# Fitting a nanobody to protoporphyrinogen oxidase

The surface this nanobody covers on protoporphyrinogen oxidase is mostly helical. One helix presents a lysine, acidic side chains and a phenylalanine, and a neighbouring segment adds a tryptophan and more charges. Nothing here has been tested at the bench: the structures and all effects on binding are predictions.

Target sequence: MSTIYIPYGTTEGQTAKIAEFIADVVQAHGHQATAADIKDAGDVIPEGCDAVLVGASVHVGKHEKYVGDFVRKNRETLERLPSALFSVSMAAHGDTESAEGYVEKFEEETGWRPAQVGLFSGAIPYTHYGFVKRLIMKRIASSQGSTDTDTSRDYVYTEWDGVKQFAEDFLAKL

Starting nanobody: QVQLVESGGGLVQAEGSLRLSCLVSGDVPGLSIIGWYRQAPGKQREFVARIYEGNYLLYADSVRGRFTISKDNSKKTLYLQMGSLQPEDTAVYYCRLLDSGPYWGQGTQVTVSS

Modelled complex:
Amino acid sequence: MSTIYIPYGTTEGQTAKIAEFIADVVQAHGHQATAADIKDAGDVIPEGCDAVLVGASVHVGKHEKYVGDFVRKNRETLERLPSALFSVSMAAHGDTESAEGYVEKFEEETGWRPAQVGLFSGAIPYTHYGFVKRLIMKRIASSQGSTDTDTSRDYVYTEWDGVKQFAEDFLAKL
Amino acid sequence: QVQLVESGGGLVQAEGSLRLSCLVSGDVPGLSIIGWYRQAPGKQREFVARIYEGNYLLYADSVRGRFTISKDNSKKTLYLQMGSLQPEDTAVYYCRLLDSGPYWGQGTQVTVSS
Repeated sequence: MSTIYIPYGTTEGQTAKIAEFIADVVQAHGHQATAADIKDAGDVIPEGCDAVLVGASVHVGKHEKYVGDFVRKNRETLERLPSALFSVSMAAHGDTESAEGYVEKFEEETGWRPAQVGLFSGAIPYTHYGFVKRLIMKRIASSQGSTDTDTSRDYVYTEWDGVKQFAEDFLAKL
Repeated sequence: QVQLVESGGGLVQAEGSLRLSCLVSGDVPGLSIIGWYRQAPGKQREFVARIYEGNYLLYADSVRGRFTISKDNSKKTLYLQMGSLQPEDTAVYYCRLLDSGPYWGQGTQVTVSS
């Protein structure tokens, strides 16, 4: 039985849902897991963790700054323990090279190169947006060729089987 | 305000069956991420089963093949059909809704006698 800590940053909320799902997968295999938004839980990895899965989302080509700050502060622990990154981006759906590039930049900026990286698709939760943001996101989605532009509904692109496999692969290496 | 009310618990003999219900009331966008957890005396709360977006289902290894999670969106109700119950399944079962949440129910007791 292992204790897995899953610190994450999120902008649209989908990274939080993915982190909770990973925690459920870890618990389904008889381990302990805690998913925590860095903004709420603070910027230090708790003592007694056996492994760490860091989650972040990409906006305008960059992961959240506060996740990068967390990684830099905890780099020694992340290098000592089994650790991985999962990166949530629209590019992970159909433009894997861009998604990999965002992770490469994150690795360079933080000095941390996780042994395992997951690339996951996000969501466009239009129903949670104010009027101006709905228009901006619709324009961005259309410019990327998406026909999912009805702003009265949410669109979710996350492939849960892929997230499950990532979590299981991580657990297998402990 | 959102409220979750579990029901259907009780005392049952080993190898028996129970069906739990969780009625969701209040203004929620949906039951897209909703599931069951349980807590036995002296133990930490543990994952049992959850439904995710797109009706993706996840079960704990300890209940896979014995328990079935389902929902009825029109009745705003989550279900857990529990079969082949064993004394180790004795716990308070909690419903948890993540949509607009998290929200927790108050729990329903399940007791499996040997």

Residues are numbered sequentially along each chain, not by an antibody scheme. Every variant changes the parent, meaning the best binder so far.

## CDR2 and the surface around target K17

Problem: Binder Y52 rests on target F21 and hydrogen-bonds to D24. Binder E53 forms a salt bridge with target K17, touches V156 and makes a backbone hydrogen bond to W160. How does Y52F/E53L affect affinity?

Solution: Predicted affinity decreases sharply, and the parent stays. The variant cannot be placed reliably on the target. Removing both a hydroxyl and a charge probably costs polar anchors, though the effects cannot be separated.

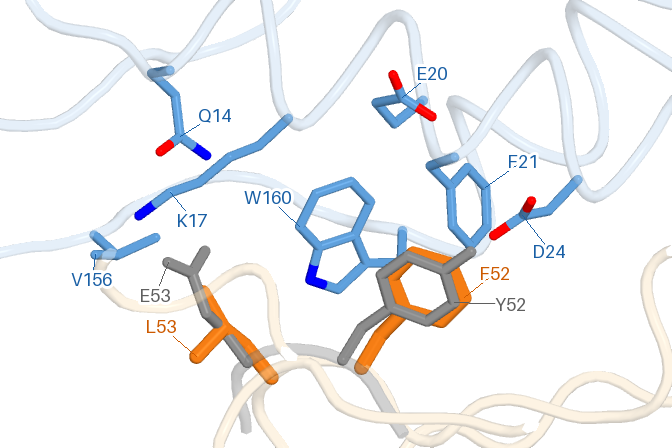
Y52F/E53L, with old side chains in gray, new ones in orange and target residues, including K17, F21 and D24, in blue. Dashes in these pictures mark polar contacts in a single prediction; the text goes by what most predictions agree on, which may be fewer bonds.

Problem: Binder E53 pairs with target K17, while binder Y59 only grazes target A28. Does E53S/Y59K weaken or strengthen the grip?

Solution: It greatly weakens the modelled grip and is dropped. S53 keeps the V156 contact and the backbone bond to W160 but has no salt bridge, and K59 still grazes A28. The missing charge pair is the likelier cause, although neither change is tested alone.

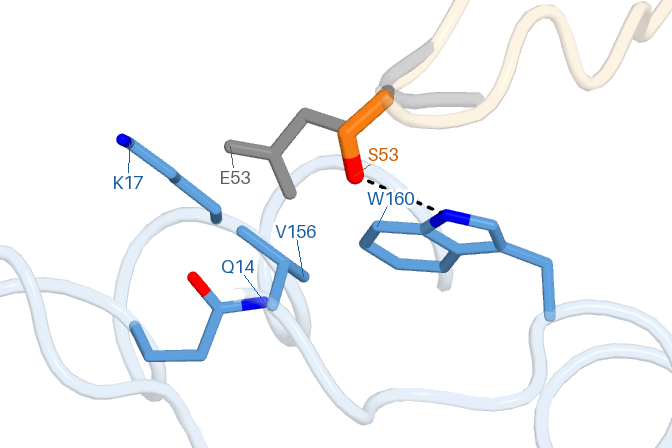
E53S beside target K17, V156 and W160.

Problem: Binder E53 and R96 form salt bridges with target K17 and E20, respectively. Gain, loss or no change from E53Y/R96L?

Solution: A large predicted loss, so the parent stands. No dependable bound arrangement emerges, plausibly because neutral side chains leave these target charges without their partners.

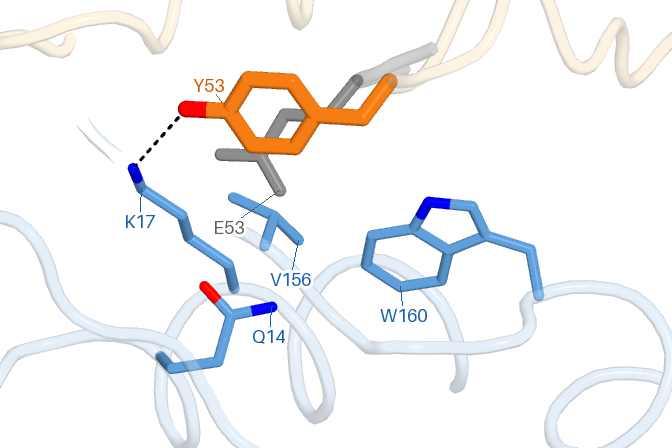
E53Y with target Q14, K17, V156 and W160.

Problem: Binder Y52 meets target F21 and D24, and binder E53 meets target K17, V156 and W160. Is binding worse or better with Y52W/E53F?

Solution: Far worse, by prediction, and the variant is set aside. Its position on the target is uncertain. These bulky rings presumably cannot replace the polar links to D24 and K17.

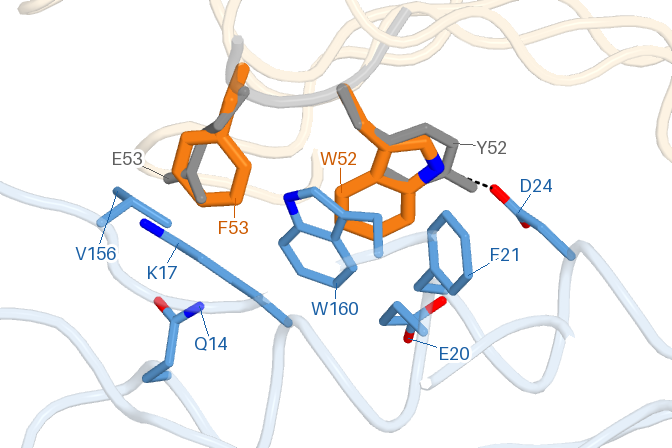
Y52W/E53F near target K17, F21, D24 and W160.

Problem: Binder I33, in CDR1, lies against target K17, the salt-bridge partner of binder E53. What happens to binding with I33N/E53D?

Solution: It is predicted to improve, and this variant becomes the parent. D53 keeps the K17 salt bridge and the backbone bond to W160, though not the V156 contact. N33 only brushes K17, which now also pairs with binder D99. A shorter acid seems sufficient at 53, and more polar surroundings may suit the lysine, but neither change can claim the gain alone.

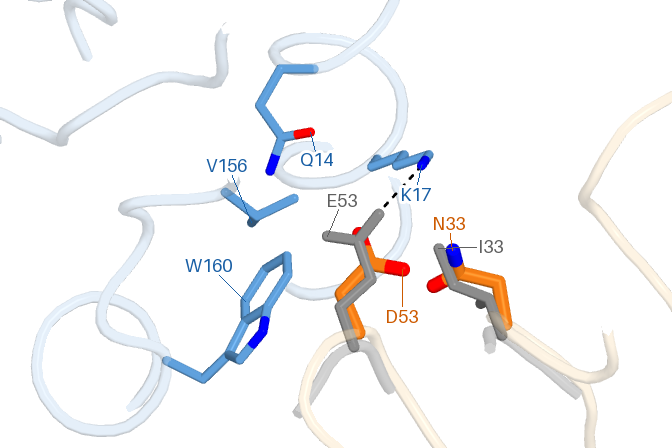
I33N/E53D with target Q14, K17, V156 and W160.

## The aromatic patch and the CDR3 edge

Problem: Binder Y52 lies against target F21, D24 and W160 and hydrogen-bonds to D24. Binder L98 hardly reaches target E20. What is the effect of Y52I/L98N on affinity?

Solution: Computed affinity decreases, so the parent is kept. I52 still touches F21 and W160 but loses D24, and N98 remains marginal. Binder D99 loses its salt bridge, binder F47 loses a backbone bond to target Q27, and binder D53 rearranges against W160. Hydrophobic contact at 52 probably cannot replace the hydrogen bond, though N98 may contribute.

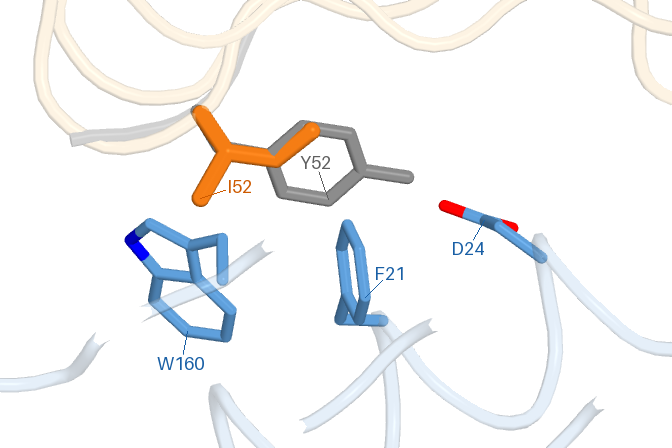
Y52I among target F21, D24 and W160.

Problem: Binder Y52 bonds to target D24. Binder Y56 sits against target F21, W160 and D161, hydrogen-bonding to the last. Does Y52F/Y56K weaken or strengthen the grip?

Solution: It weakens the predicted grip and is not kept. The binder shifts, with F52 touching target F21 and K164, and K56 forming a salt bridge with D161. Binder D53 loses its links to K17 and W160 and ends up near the negative D161. The new salt bridge apparently fails to repay the lost contacts and this repulsion.

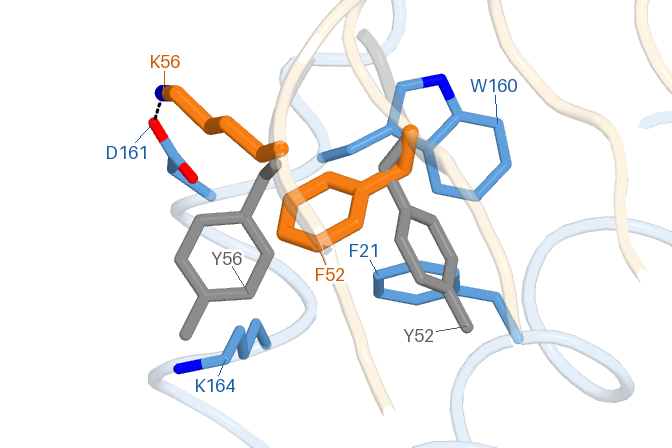
Y52F/Y56K near target F21, W160, D161 and K164, with the old binder laid onto the new pose.

Problem: Binder L98 skims target E20, and binder G101 has no lasting target contact. Gain, loss or no change from L98Y/G101R?

Solution: A predicted gain, and both changes pass into the parent. Y98 lies against target K17 and E20, while R101 finds no steady partner and binder D99 loses its salt bridge with K17. The broad ring may usefully cover the carbon stems of those charged side chains, although an indirect role for R101 remains possible.

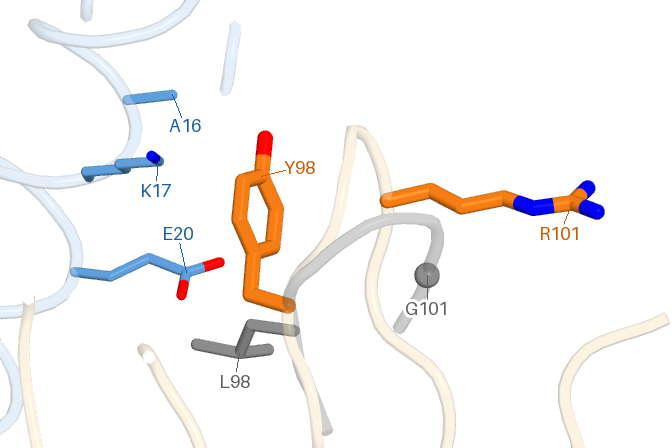
L98Y/G101R with target A16, K17 and E20.

Problem: Binder Y56 spans target F21, W160 and D161, while binder D99 just reaches target H128. Is binding worse or better with Y56V/D99G?

Solution: Predicted binding is much worse, and the parent stays. There is no trustworthy complex to inspect. Valine may be too short to cover the tyrosine's patch, and glycine may loosen CDR3.

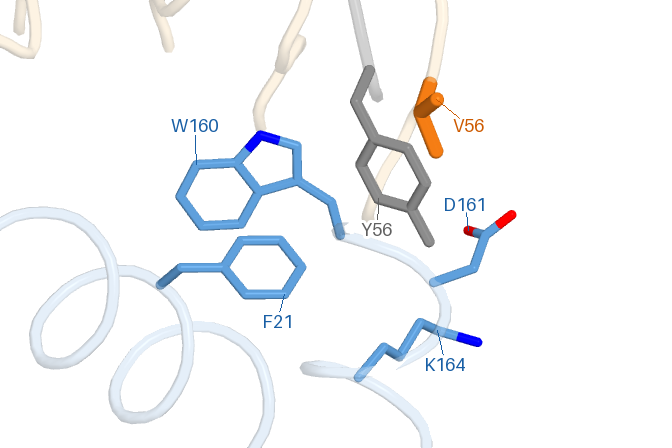
Y56V beside target F21, W160, D161 and K164.

Problem: Binder Y52 and Y56 both touch target F21, and they hydrogen-bond to target D24 and D161, respectively. What happens to binding with Y52N/Y56V?

Solution: It gets far weaker in the model, and the variant is dropped. N52 touches F21 and W160, and V56 touches W160 and D161, but neither retains its hydrogen bond. The salt bridges from binder R50 to target E20 and from binder D53 to target K17 also disappear. This suggests that the tyrosines help seat the surrounding loop.

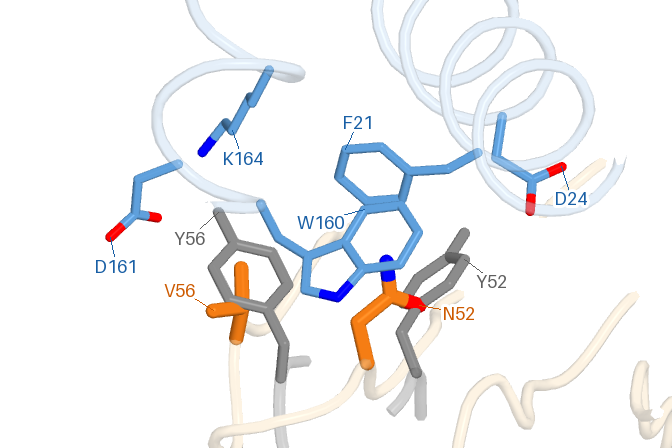
Y52N/Y56V near target F21, D24, W160 and D161.

Problem: Binder Y52 rests on target F21 and D24 and hydrogen-bonds to the latter. How does Y52W alone affect affinity?

Solution: Predicted affinity decreases steeply, so tyrosine stays. W52 spreads over target K17, E20, F21 and W160 but leaves D24, and binder Y98 loses contact with K17. This variant isolates position 52, where the bond to D24 and a good fit appear to matter more than a larger ring.

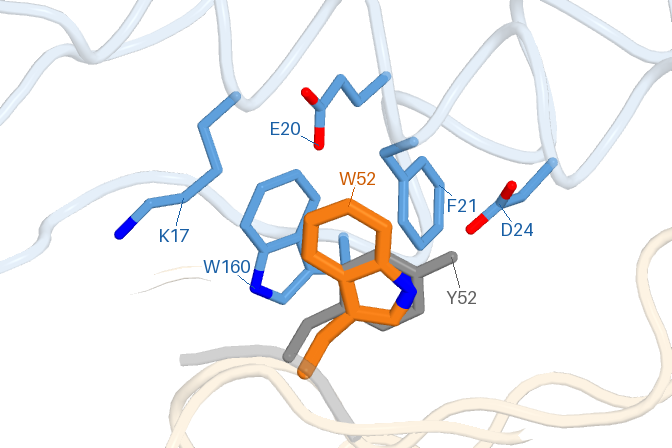
Y52W among target K17, E20, F21, D24 and W160.

## Charged partners and the rim of the site

Problem: Binder R50 forms salt bridges with target E20 and D24, and binder D53 with target K17. Does R50L/D53R weaken or strengthen the grip?

Solution: It severely weakens the expected grip, and the parent stands. L50 scarcely reaches D24. R53 keeps the V156 contact and the backbone bond to W160 but puts a positive charge beside K17. Lost attraction and added repulsion probably both count.

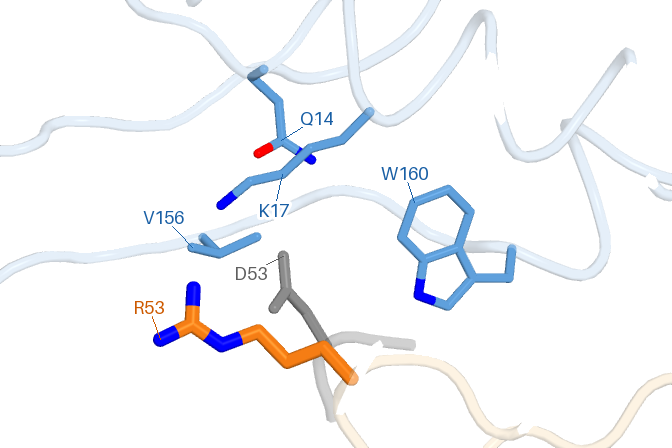
D53R with target Q14, K17, V156 and W160.

Problem: Binder Y56 covers target F21 and W160 and bonds to D161, while binder S100 grazes target H128. Gain, loss or no change from Y56V/S100M?

Solution: A large computed loss, so neither change is kept. V56 touches only W160, M100 settles against H128, and binder D61 no longer rests on target A28. Extra contact at the rim seems unable to offset what is lost at 56.

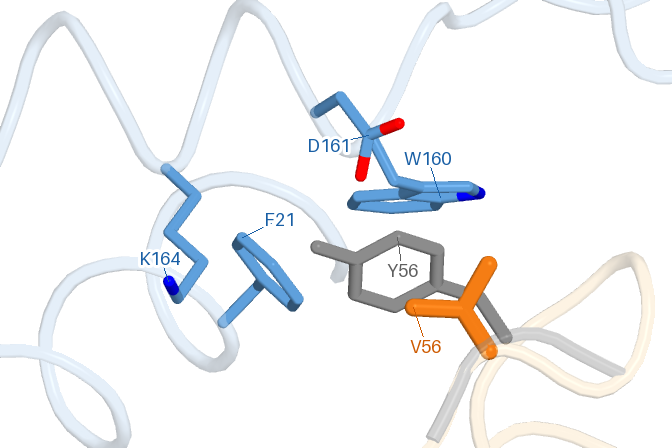
Y56V facing target F21, W160 and D161.

Problem: Binder Y56 combines contact with target F21 and W160 with a hydrogen bond to D161. Binder D99 lightly touches target H128. Is binding worse or better with Y56L/D99S?

Solution: Much worse in the prediction, and the parent remains. L56 keeps F21 and W160 but loses D161, and S99 has no stable contact. The binder also loses its R50 and D53 salt bridges to target E20 and K17, and its D61 packing against target A28. Hydrophobic bulk alone seems insufficient at 56, though the change at 99 may share responsibility.

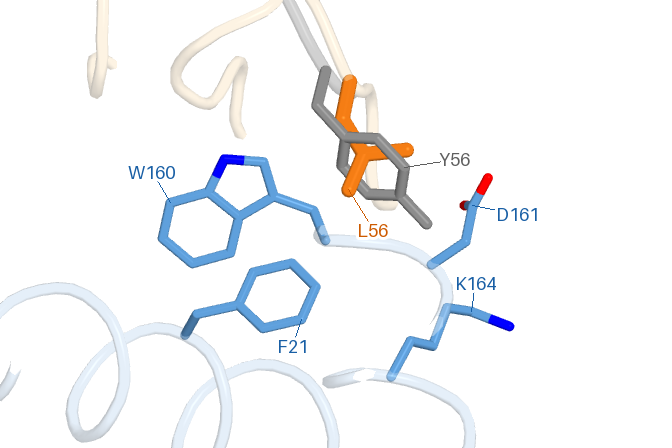
Y56L beside target F21, W160, D161 and K164.

Problem: Binder L31, in CDR1, makes no persistent contact with the target. What happens to binding with L31I?

Solution: Predicted binding improves, and the change is carried forward. I31 has no persistent target contact either, so the contacts do not explain the gain.

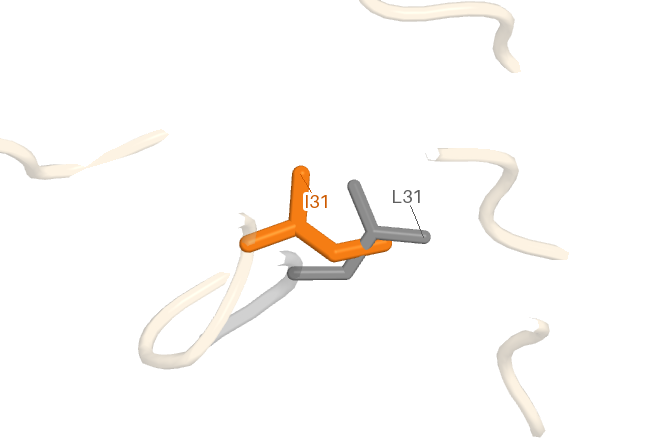
L31I, with no target residue close enough to be drawn.

## The whole interface

The best design carries L31I/I33N/E53D/L98Y/G101R. It is predicted to bind far better than the starting nanobody, and its interface is modelled with confidence.

Final sequence: QVQLVESGGGLVQAEGSLRLSCLVSGDVPGISNIGWYRQAPGKQREFVARIYDGNYLLYADSVRGRFTISKDNSKKTLYLQMGSLQPEDTAVYYCRLYDSRPYWGQGTQVTVSS

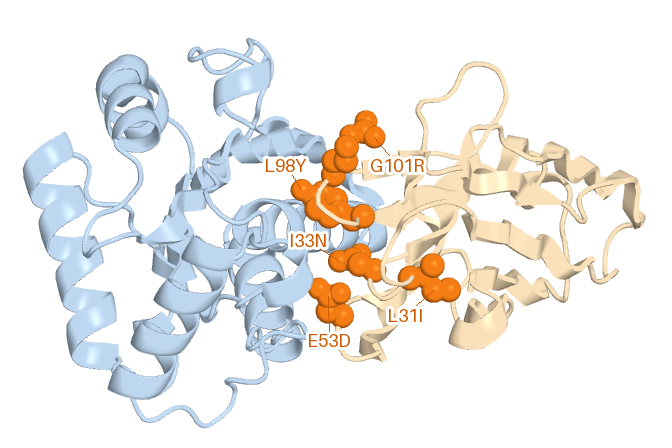
The whole final complex, with the target in pale blue, the binder in pale orange and side chains that differ from the start as orange spheres.

## What this target wants from a binder

The predictions favor tyrosines at binder positions 52 and 56, where the rings meet target F21 and W160 and the hydroxyls can reach D24 and D161. Around them they favor matched charges: an acid at binder 53 for target K17, arginine at 50 for target E20 and D24, and arginine at 96 for E20. The evidence is most direct at 52, since the other positions change only in pairs.

In the final model the binder's framework extends the interface, with Y37 and L58 on target D24, F47 on target Q27 and A28, and D61 bonded backbone to backbone with A28. In CDR3, Y98 covers target A16, K17 and E20, while binder D99 and S100 hydrogen-bond to target H128. Isoleucine is favored over leucine at binder 31, for no reason the contacts reveal.

The predictions argue against neutralizing or reversing the matched charges, and against trading either central tyrosine for a side chain that offers only bulk, only polarity or only charge. They favor keeping that core chemistry while making conservative changes nearby and adding aromatic contact at position 98.